The target is gamma-glutamylcyclotransferase from Aliidongia.

Target sequence: MTTPRRYFAYGSNIVARQMTHRCPAARAVGHARLDGWRFRIMTRGFATIVPDPAAHVLGVVWALTPDCETALDRYEGVARSLYLKHEIPVEGFDTLVYVASDEAPGAPKPGYLEAIIAAAVERAFAPDYVAAELLPWLAR

Starting minibinder: MFESIIKILEALMKYVGNDKEVKAIAKPFIKKLRKGEIDDEEDAIKILEKVLRALRRLKRGDDDDDDDDDWPN

A model of the two together, with the target as the first chain:
Amino acid sequence: MTTPRRYFAYGSNIVARQMTHRCPAARAVGHARLDGWRFRIMTRGFATIVPDPAAHVLGVVWALTPDCETALDRYEGVARSLYLKHEIPVEGFDTLVYVASDEAPGAPKPGYLEAIIAAAVERAFAPDYVAAELLPWLAR
Amino acid sequence: MFESIIKILEALMKYVGNDKEVKAIAKPFIKKLRKGEIDDEEDAIKILEKVLRALRRLKRGDDDDDDDDDWPN
Repeated sequence: MTTPRRYFAYGSNIVARQMTHRCPAARAVGHARLDGWRFRIMTRGFATIVPDPAAHVLGVVWALTPDCETALDRYEGVARSLYLKHEIPVEGFDTLVYVASDEAPGAPKPGYLEAIIAAAVERAFAPDYVAAELLPWLAR
Repeated sequence: MFESIIKILEALMKYVGNDKEVKAIAKPFIKKLRKGEIDDEEDAIKILEKVLRALRRLKRGDDDDDDDDDWPN
């Protein structure tokens, strides 16, 4: 029996409909806070996080099967090093986190960040987080 | 839920400044939420996303949505 893999999503994979489509066997475990990192839209217009001891990132923890992780690795372009796999303690548990290889800031792809913000609100993420950390990227 | 949406829209108006077009889109939605005229949370979230997209198109002139099937992360 294989223990499910913990995965911390902070970008578009917090959108339940998208995640269900990509990983039908994945289950949302709950919401979590990752301290010491800050949300960013990088040059290709998608989400990443960068180290920042004064910040935190809110996200969804998913329980993945091995097939789910394989599917996510394809979406994240792991084989082409577009996103890199990290193992980061999230609320006391080693957790898979995808981090972009490119950290330079950019403007979000059309519709992308809007979907993330809507999902964050639907999931009752702290409004101060959404307003301070996500909303400013819409103005780029 | 509704209070959070209002707070986020008010914060958005602060970030984009005193833009008349942004206010014209956001303020009627805020008024409806405060009056209880939108009582379905799922509907309020859908409207929020549409409002955010409309505000983005006004500021950027972007055409269509990117296809979400290929969104990394």

Every structure and binding effect described here is computed, and nothing has been measured.

We begin with L48F/R53M in the binder's third helix, where Leu48 rests on the target's Val121 and Arg53 on its Gly111 and Glu114. Predicted binding is essentially unchanged, so the starting design remains the parent, our base for further mutations. Phenylalanine spreads onto the target's Ile117 and Ala118, while methionine keeps only Glu114. Gains and losses may cancel.

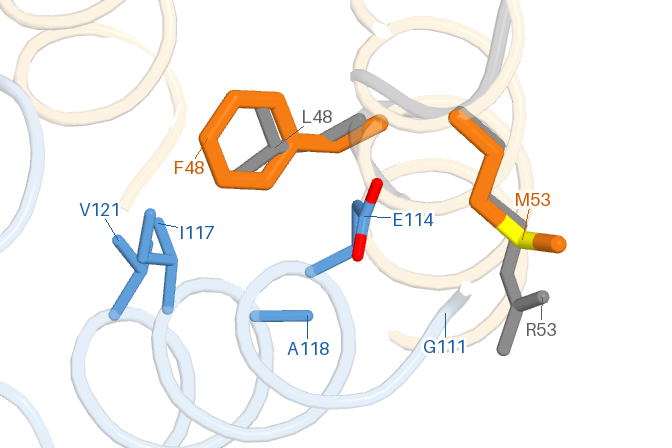
L48F/R53M near target Gly111, Glu114, Ile117, Ala118 and Val121, with old side chains gray, new ones orange and target residues blue. Here and below, any dashes link polar atoms that lie close in one sampled model; only those that persist from model to model count as bonds in the text.

L48I replaces that same leucine, lying against the target's Val121, with its isomer. Predicted affinity is much lower. Isoleucine still reaches Val121, but the binder shifts and its first helix loses contacts. Branching close to the backbone may fit this helical position poorly.

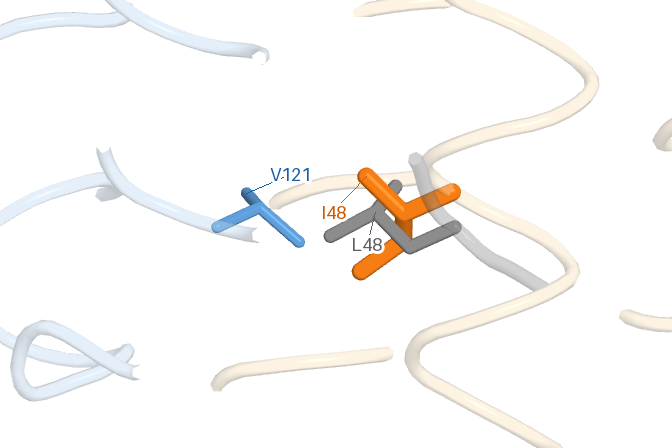
L48I beside target Val121, with the parent superposed.

I5L/D68N changes a first-helix isoleucine touching the target's Val121 and a tail aspartate whose backbone hydrogen-bonds to its Arg22. The pair is computed to be strongly unfavorable. Both contacts survive, and the asparagine adds a hydrogen bond to the target's Gln18, so the local picture does not explain the loss.

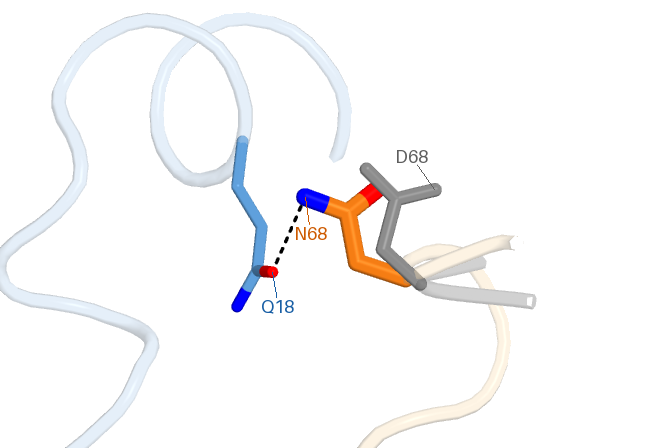
D68N beside target Gln18.

I5D/L48M alters two binder residues that share the target's Val121. This variant underperforms badly in silico, with no reliable bound arrangement. Burying a charge against valine is a plausible cause, though methionine's part cannot be separated.

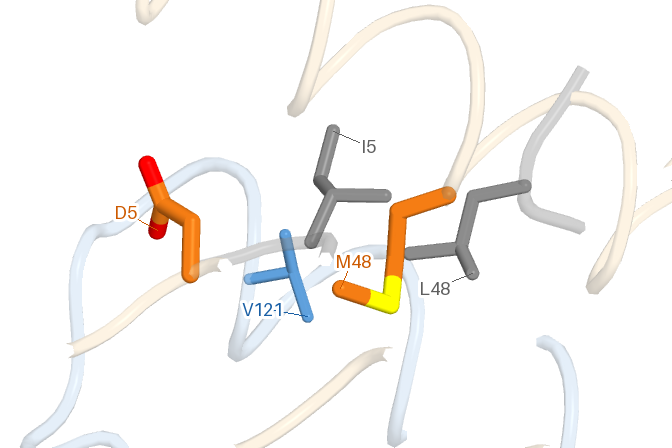
I5D/L48M around target Val121.

Next is I45Y/E49Y, in the third helix. Ile45 covers the target's Ala118, Val121 and Glu122, and Glu49 lies over its Glu114, Ala115 and Ala118. Predicted binding is weaker. Both tyrosines lose Ala118, suggesting that two large rings cannot settle closely on this stretch of target helix.

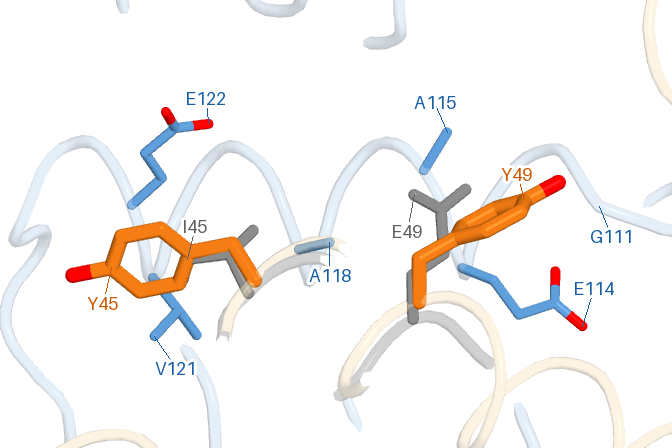
I45Y/E49Y along target Glu114, Ala115, Ala118, Val121 and Glu122.

R56K replaces a third-helix arginine that forms a salt bridge with the target's Glu114 and both touches Pro108 and hydrogen-bonds to its backbone. The mutation is predicted to weaken binding sharply. Lysine loses these interactions and touches only the target's Gly111. Charge alone seems insufficient, perhaps because arginine's longer, flat end can donate hydrogen bonds in several directions.

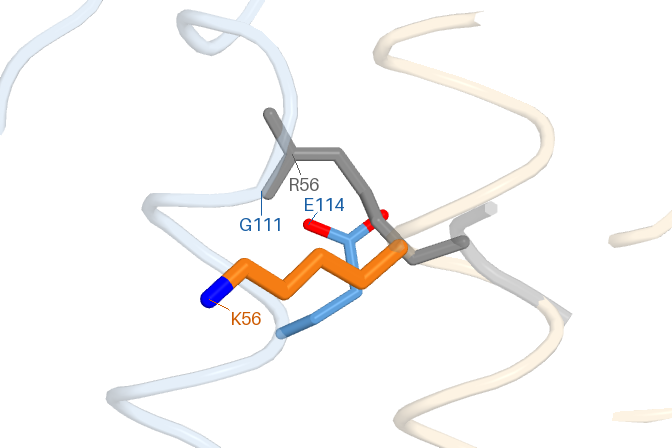
R56K near target Gly111 and Glu114, with the parent superposed.

E49D/P72N shortens the glutamate over the target's Glu114, Ala115 and Ala118 and replaces a tail proline lying against its Phe46 and Tyr83. Predicted affinity falls steeply. Asparagine gains hydrogen bonds to the target's Arg44, Tyr75 and Tyr112, but the binder moves and aspartate scarcely reaches the surface. New hydrogen bonds apparently need not make up for lost packing.

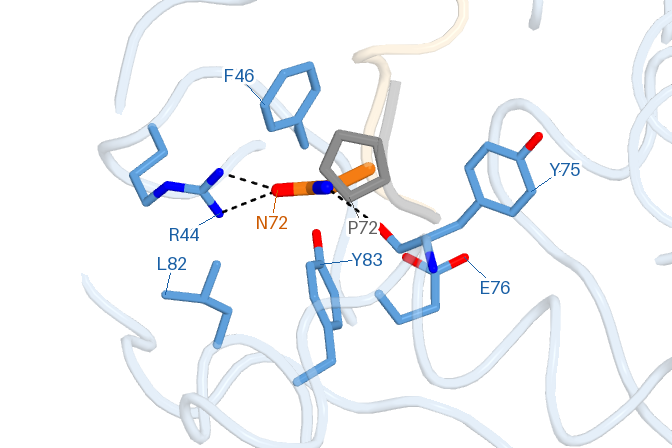
P72N among target Arg44, Phe46, Tyr75, Glu76, Leu82 and Tyr83.

In L52F/R60K, the third helix gives up a leucine on the target's Glu114 and Ile117 and an arginine bonded to the backbone of its Arg140. The variant performs about like the parent in silico and is not kept. Phenylalanine reaches the target's Ile117, Ala118, Val121 and Leu135, while lysine makes little contact. Broader hydrophobic packing may offset the missing bond.

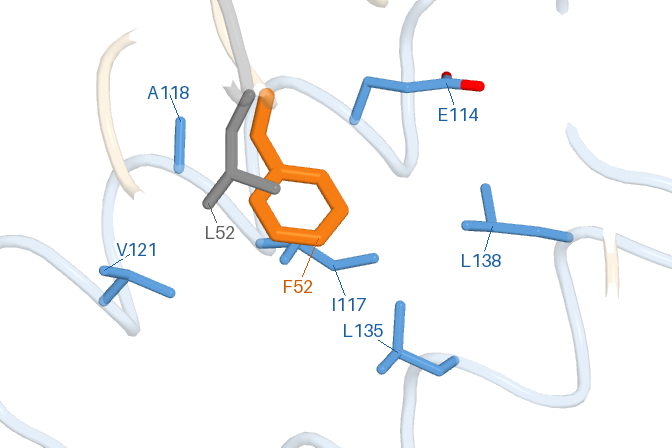
L52F among target Glu114, Ile117, Ala118, Val121, Leu135 and Leu138, with the parent superposed.

E49D/R56Q again shortens Glu49, over the target's Glu114, Ala115 and Ala118, and replaces Arg56, the partner of its Pro108 and Glu114. Predicted binding is far weaker. Aspartate retains only Ala118, and glutamine touches the target's Pro110 and Glu114 without arginine's hydrogen bond or salt bridge. Either loss could contribute.

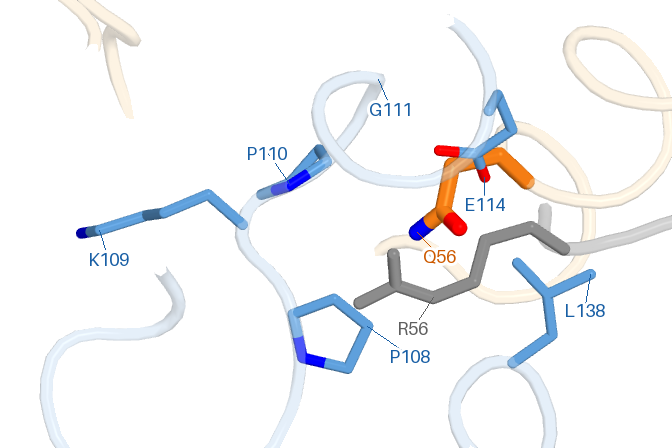
R56Q near target Pro108, Lys109, Pro110, Gly111, Glu114 and Leu138.

K7R swaps the first-helix lysine that pairs with the target's Asp128. Predicted affinity holds steady, and the parent stays. Arginine preserves the salt bridge and adds contact with the target's Pro127, so either positive side chain seems to serve.

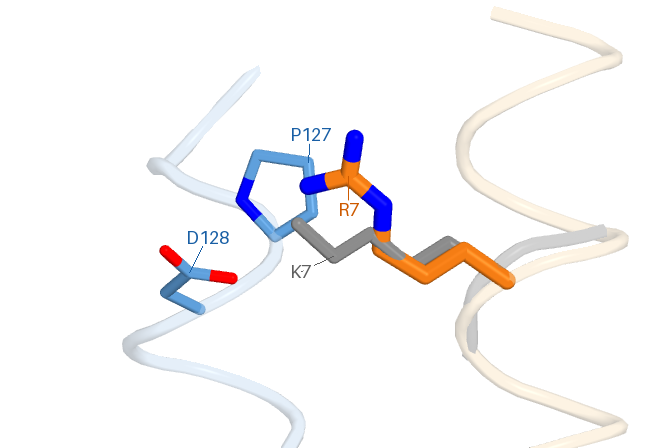
K7R beside target Pro127 and Asp128.

P72I replaces the tail proline against the target's Phe46 and Tyr83. It is predicted to strengthen binding, and this variant becomes the parent. Isoleucine keeps both aromatic neighbors, touches the target's Glu76 and gains a backbone hydrogen bond to its Tyr112. A hydrophobic side chain on a less constrained backbone probably seats the tail better. The gain comes even though the binder's Arg56 loses its salt bridge.

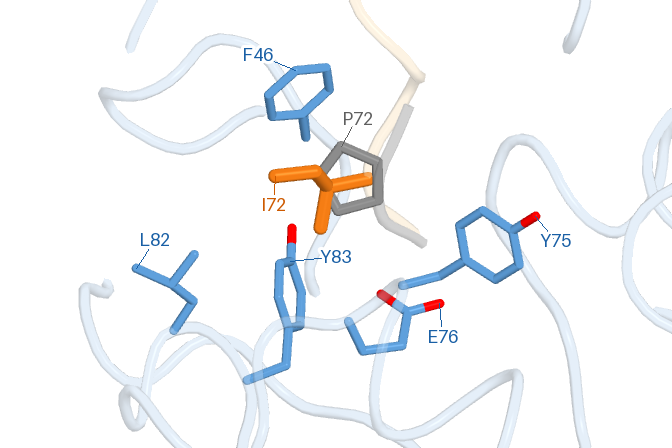
P72I among target Phe46, Tyr75, Glu76, Leu82 and Tyr83.

D70Y changes a tail aspartate that only grazes the target's Arg22, Phe46 and Tyr75. This is computed to be highly unfavorable. Tyrosine also makes little contact, leaving no clear explanation, although it does remove a negative charge near Arg22.

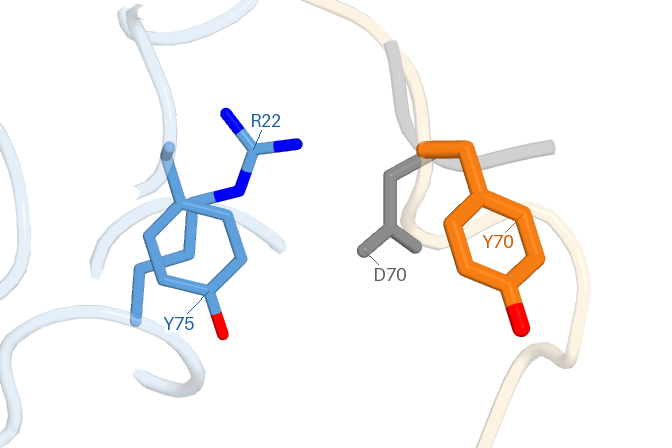
D70Y near target Arg22 and Tyr75.

I8D/R56L replaces the first-helix isoleucine on the target's Val130 and Leu135, along with Arg56, now hydrogen-bonded to the target backbone at Pro108 and Lys109. The variant greatly underperforms in silico, and no placement is trustworthy. It puts a charge on a hydrophobic patch and removes hydrogen-bond donors, and either could be damaging.

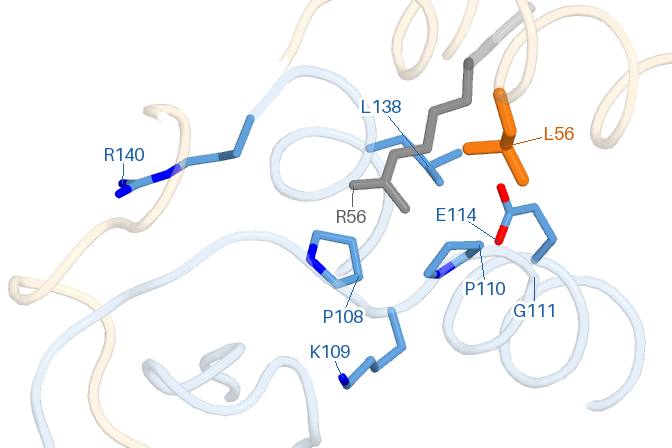
R56L superposed on the parent's pose, near target Pro108, Lys109, Pro110, Gly111, Glu114, Leu138 and Arg140.

R56Q/I72F changes that backbone-binding arginine and the isoleucine against the target's Phe46, Glu76 and Tyr83. Predicted affinity is far lower. Phenylalanine adds the target's Tyr75 and Leu82, while glutamine leaves Pro108 and bonds to the backbone of the target's Leu138. Since losing Arg56 is costly elsewhere, we cannot judge phenylalanine on its own.

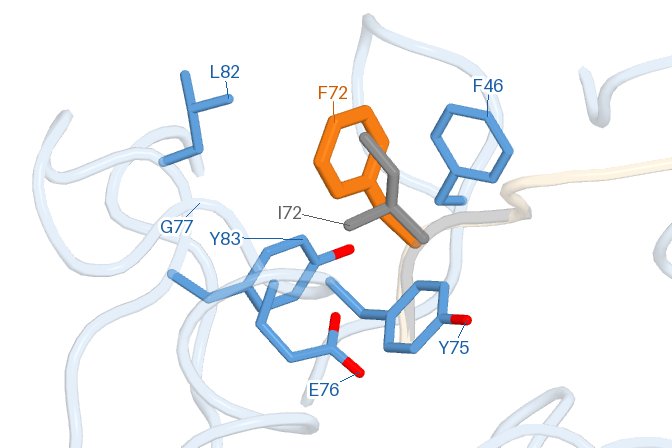
I72F among target Phe46, Tyr75, Glu76, Gly77, Leu82 and Tyr83.

I45R puts a long, charged side chain where isoleucine covers the target's Ala118, Val121 and Glu122. Predicted binding is much weaker. Arginine forms no salt bridge with Glu122 and only skims the target's Val121 and Ala124 as the binder shifts. Compact hydrophobic packing seems to be what this position supplies.

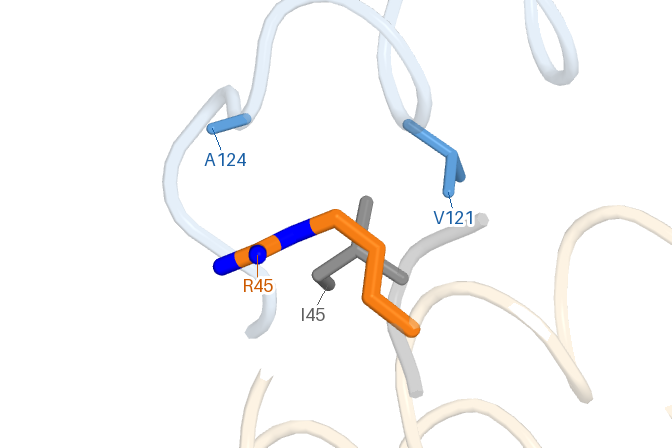
I45R near target Val121 and Ala124, with the parent superposed.

R56Y/W71F replaces the arginine at the target's Pro108 and Lys109 and a tail tryptophan nestled among its Ser12, Phe46, Gly111, Tyr112 and Ala115. The combination is computed to be very unfavorable. Tyrosine makes none of arginine's hydrogen bonds, and the smaller phenylalanine loses Phe46 and Ala115. It may underfill the pocket, but its own cost is unknown.

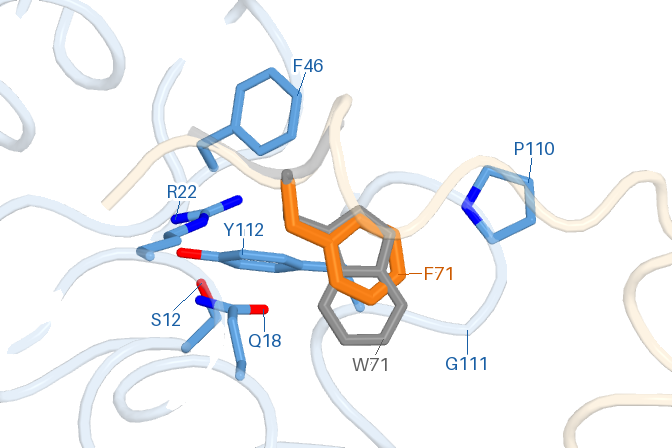
W71F among target Ser12, Gln18, Arg22, Phe46, Pro110, Gly111 and Tyr112.

L12M/R60Y changes a first-helix leucine on the target's Leu135 and Leu138 and the third-helix arginine bonded to the backbone of its Arg140. The variant outperforms the parent in silico and takes its place. Methionine keeps both leucine contacts, tyrosine lies against the target's Ala139 and Arg140, and the binder's Arg56 now bonds to the target backbone at Pro108, Leu138 and Arg140. A closer fit around the target's C-terminus may explain the gain, which belongs to the pair.

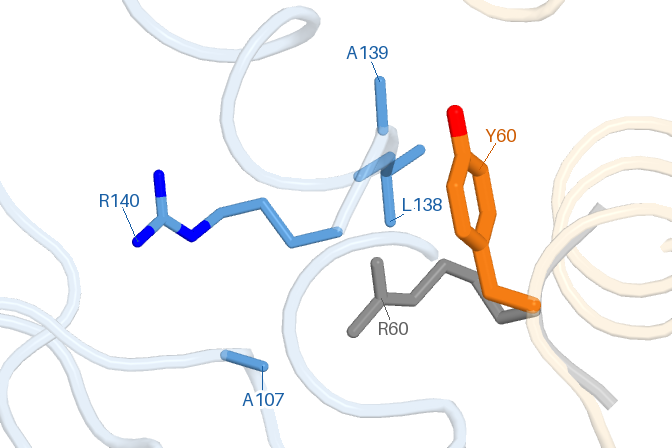
R60Y near target Ala107, Leu138, Ala139 and Arg140.

R56Y/N73G replaces that arginine and the binder's terminal asparagine, which touches the target's Tyr10, Glu76 and Tyr83 and hydrogen-bonds to its Tyr10, Ser12, Ala47, Glu76 and Tyr112. The pair is predicted to weaken binding greatly. Glycine keeps only backbone bonds to Ser12 and Glu76, and tyrosine merely rests on the target's Pro110 and Gly111. Both sites lose polar anchors, so either may be responsible.

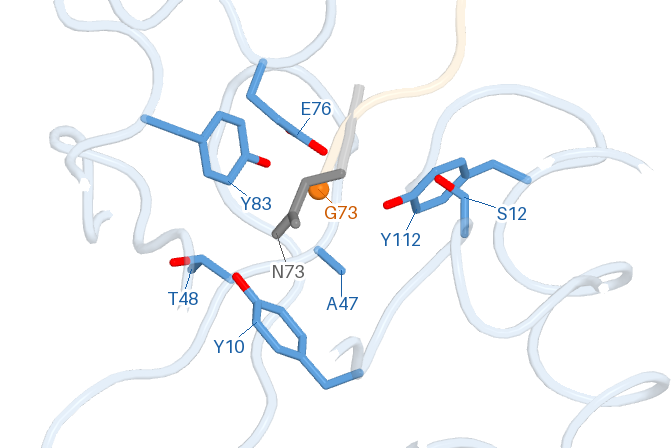
N73G among target Tyr10, Ser12, Ala47, Thr48, Glu76, Tyr83 and Tyr112.

R56Y alone tests the arginine bonded to the target's Pro108, Leu138 and Arg140. Predicted affinity is again much lower. Tyrosine lies on the target's Pro110 and Gly111 without those hydrogen bonds, probably unable to bridge the two stretches of backbone. This mutation could therefore account for both earlier losses that include it, leaving the separate effects of W71F and N73G unresolved.

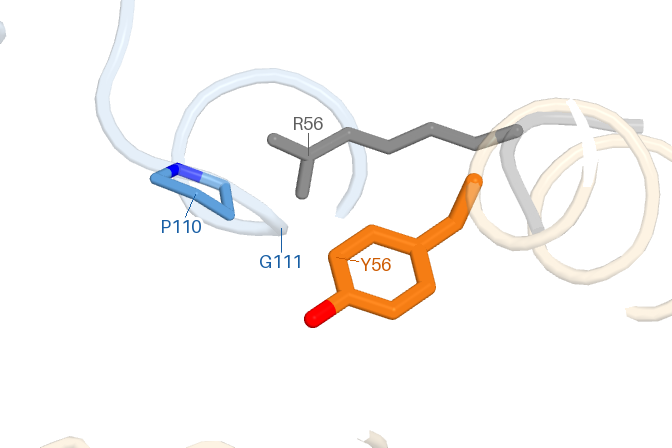
R56Y near target Pro110 and Gly111, with the parent superposed.

The best design overall carries L12M/R60Y/P72I. Its predicted binding is stronger than the starting design's, and its interface is modelled with confidence.

Final sequence: MFESIIKILEAMMKYVGNDKEVKAIAKPFIKKLRKGEIDDEEDAIKILEKVLRALRRLKYGDDDDDDDDDWIN

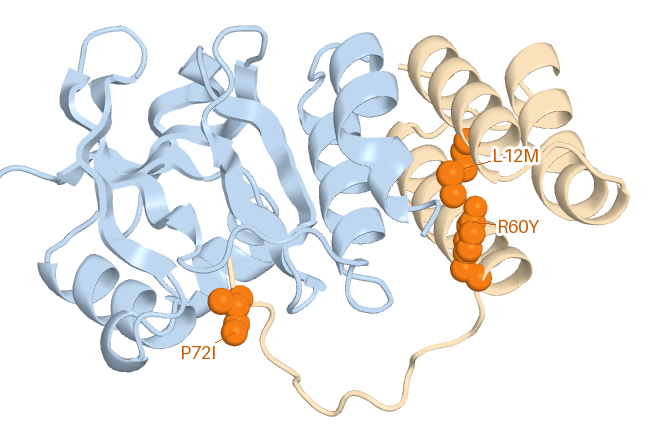
The final complex, with the target pale blue, the binder pale orange and side chains that differ from the start as orange spheres.

So what does this target want? The predictions favor arginine at binder position 56, donating hydrogen bonds to the target backbone around Pro108 and the C-terminus. They favor hydrophobic side chains at binder positions 5, 8, 12, 45, 48 and 52, covering the target's Ile117, Ala118, Val121, Val130, Leu135 and Leu138. Met12 and Tyr60 are favored together, and either lysine or arginine at position 7 can pair with the target's Asp128.

In the binder's tail, the predictions favor isoleucine at 72 against the target's Phe46 and Tyr83, and aspartate over tyrosine at 70. Keeping the binder's Glu49, Trp71 and Asn73 is prudent given their contacts, though none is tested alone. The predictions argue against replacing Arg56 even with lysine, against isoleucine at 48, and against charges on the hydrophobic face, most clearly at 45.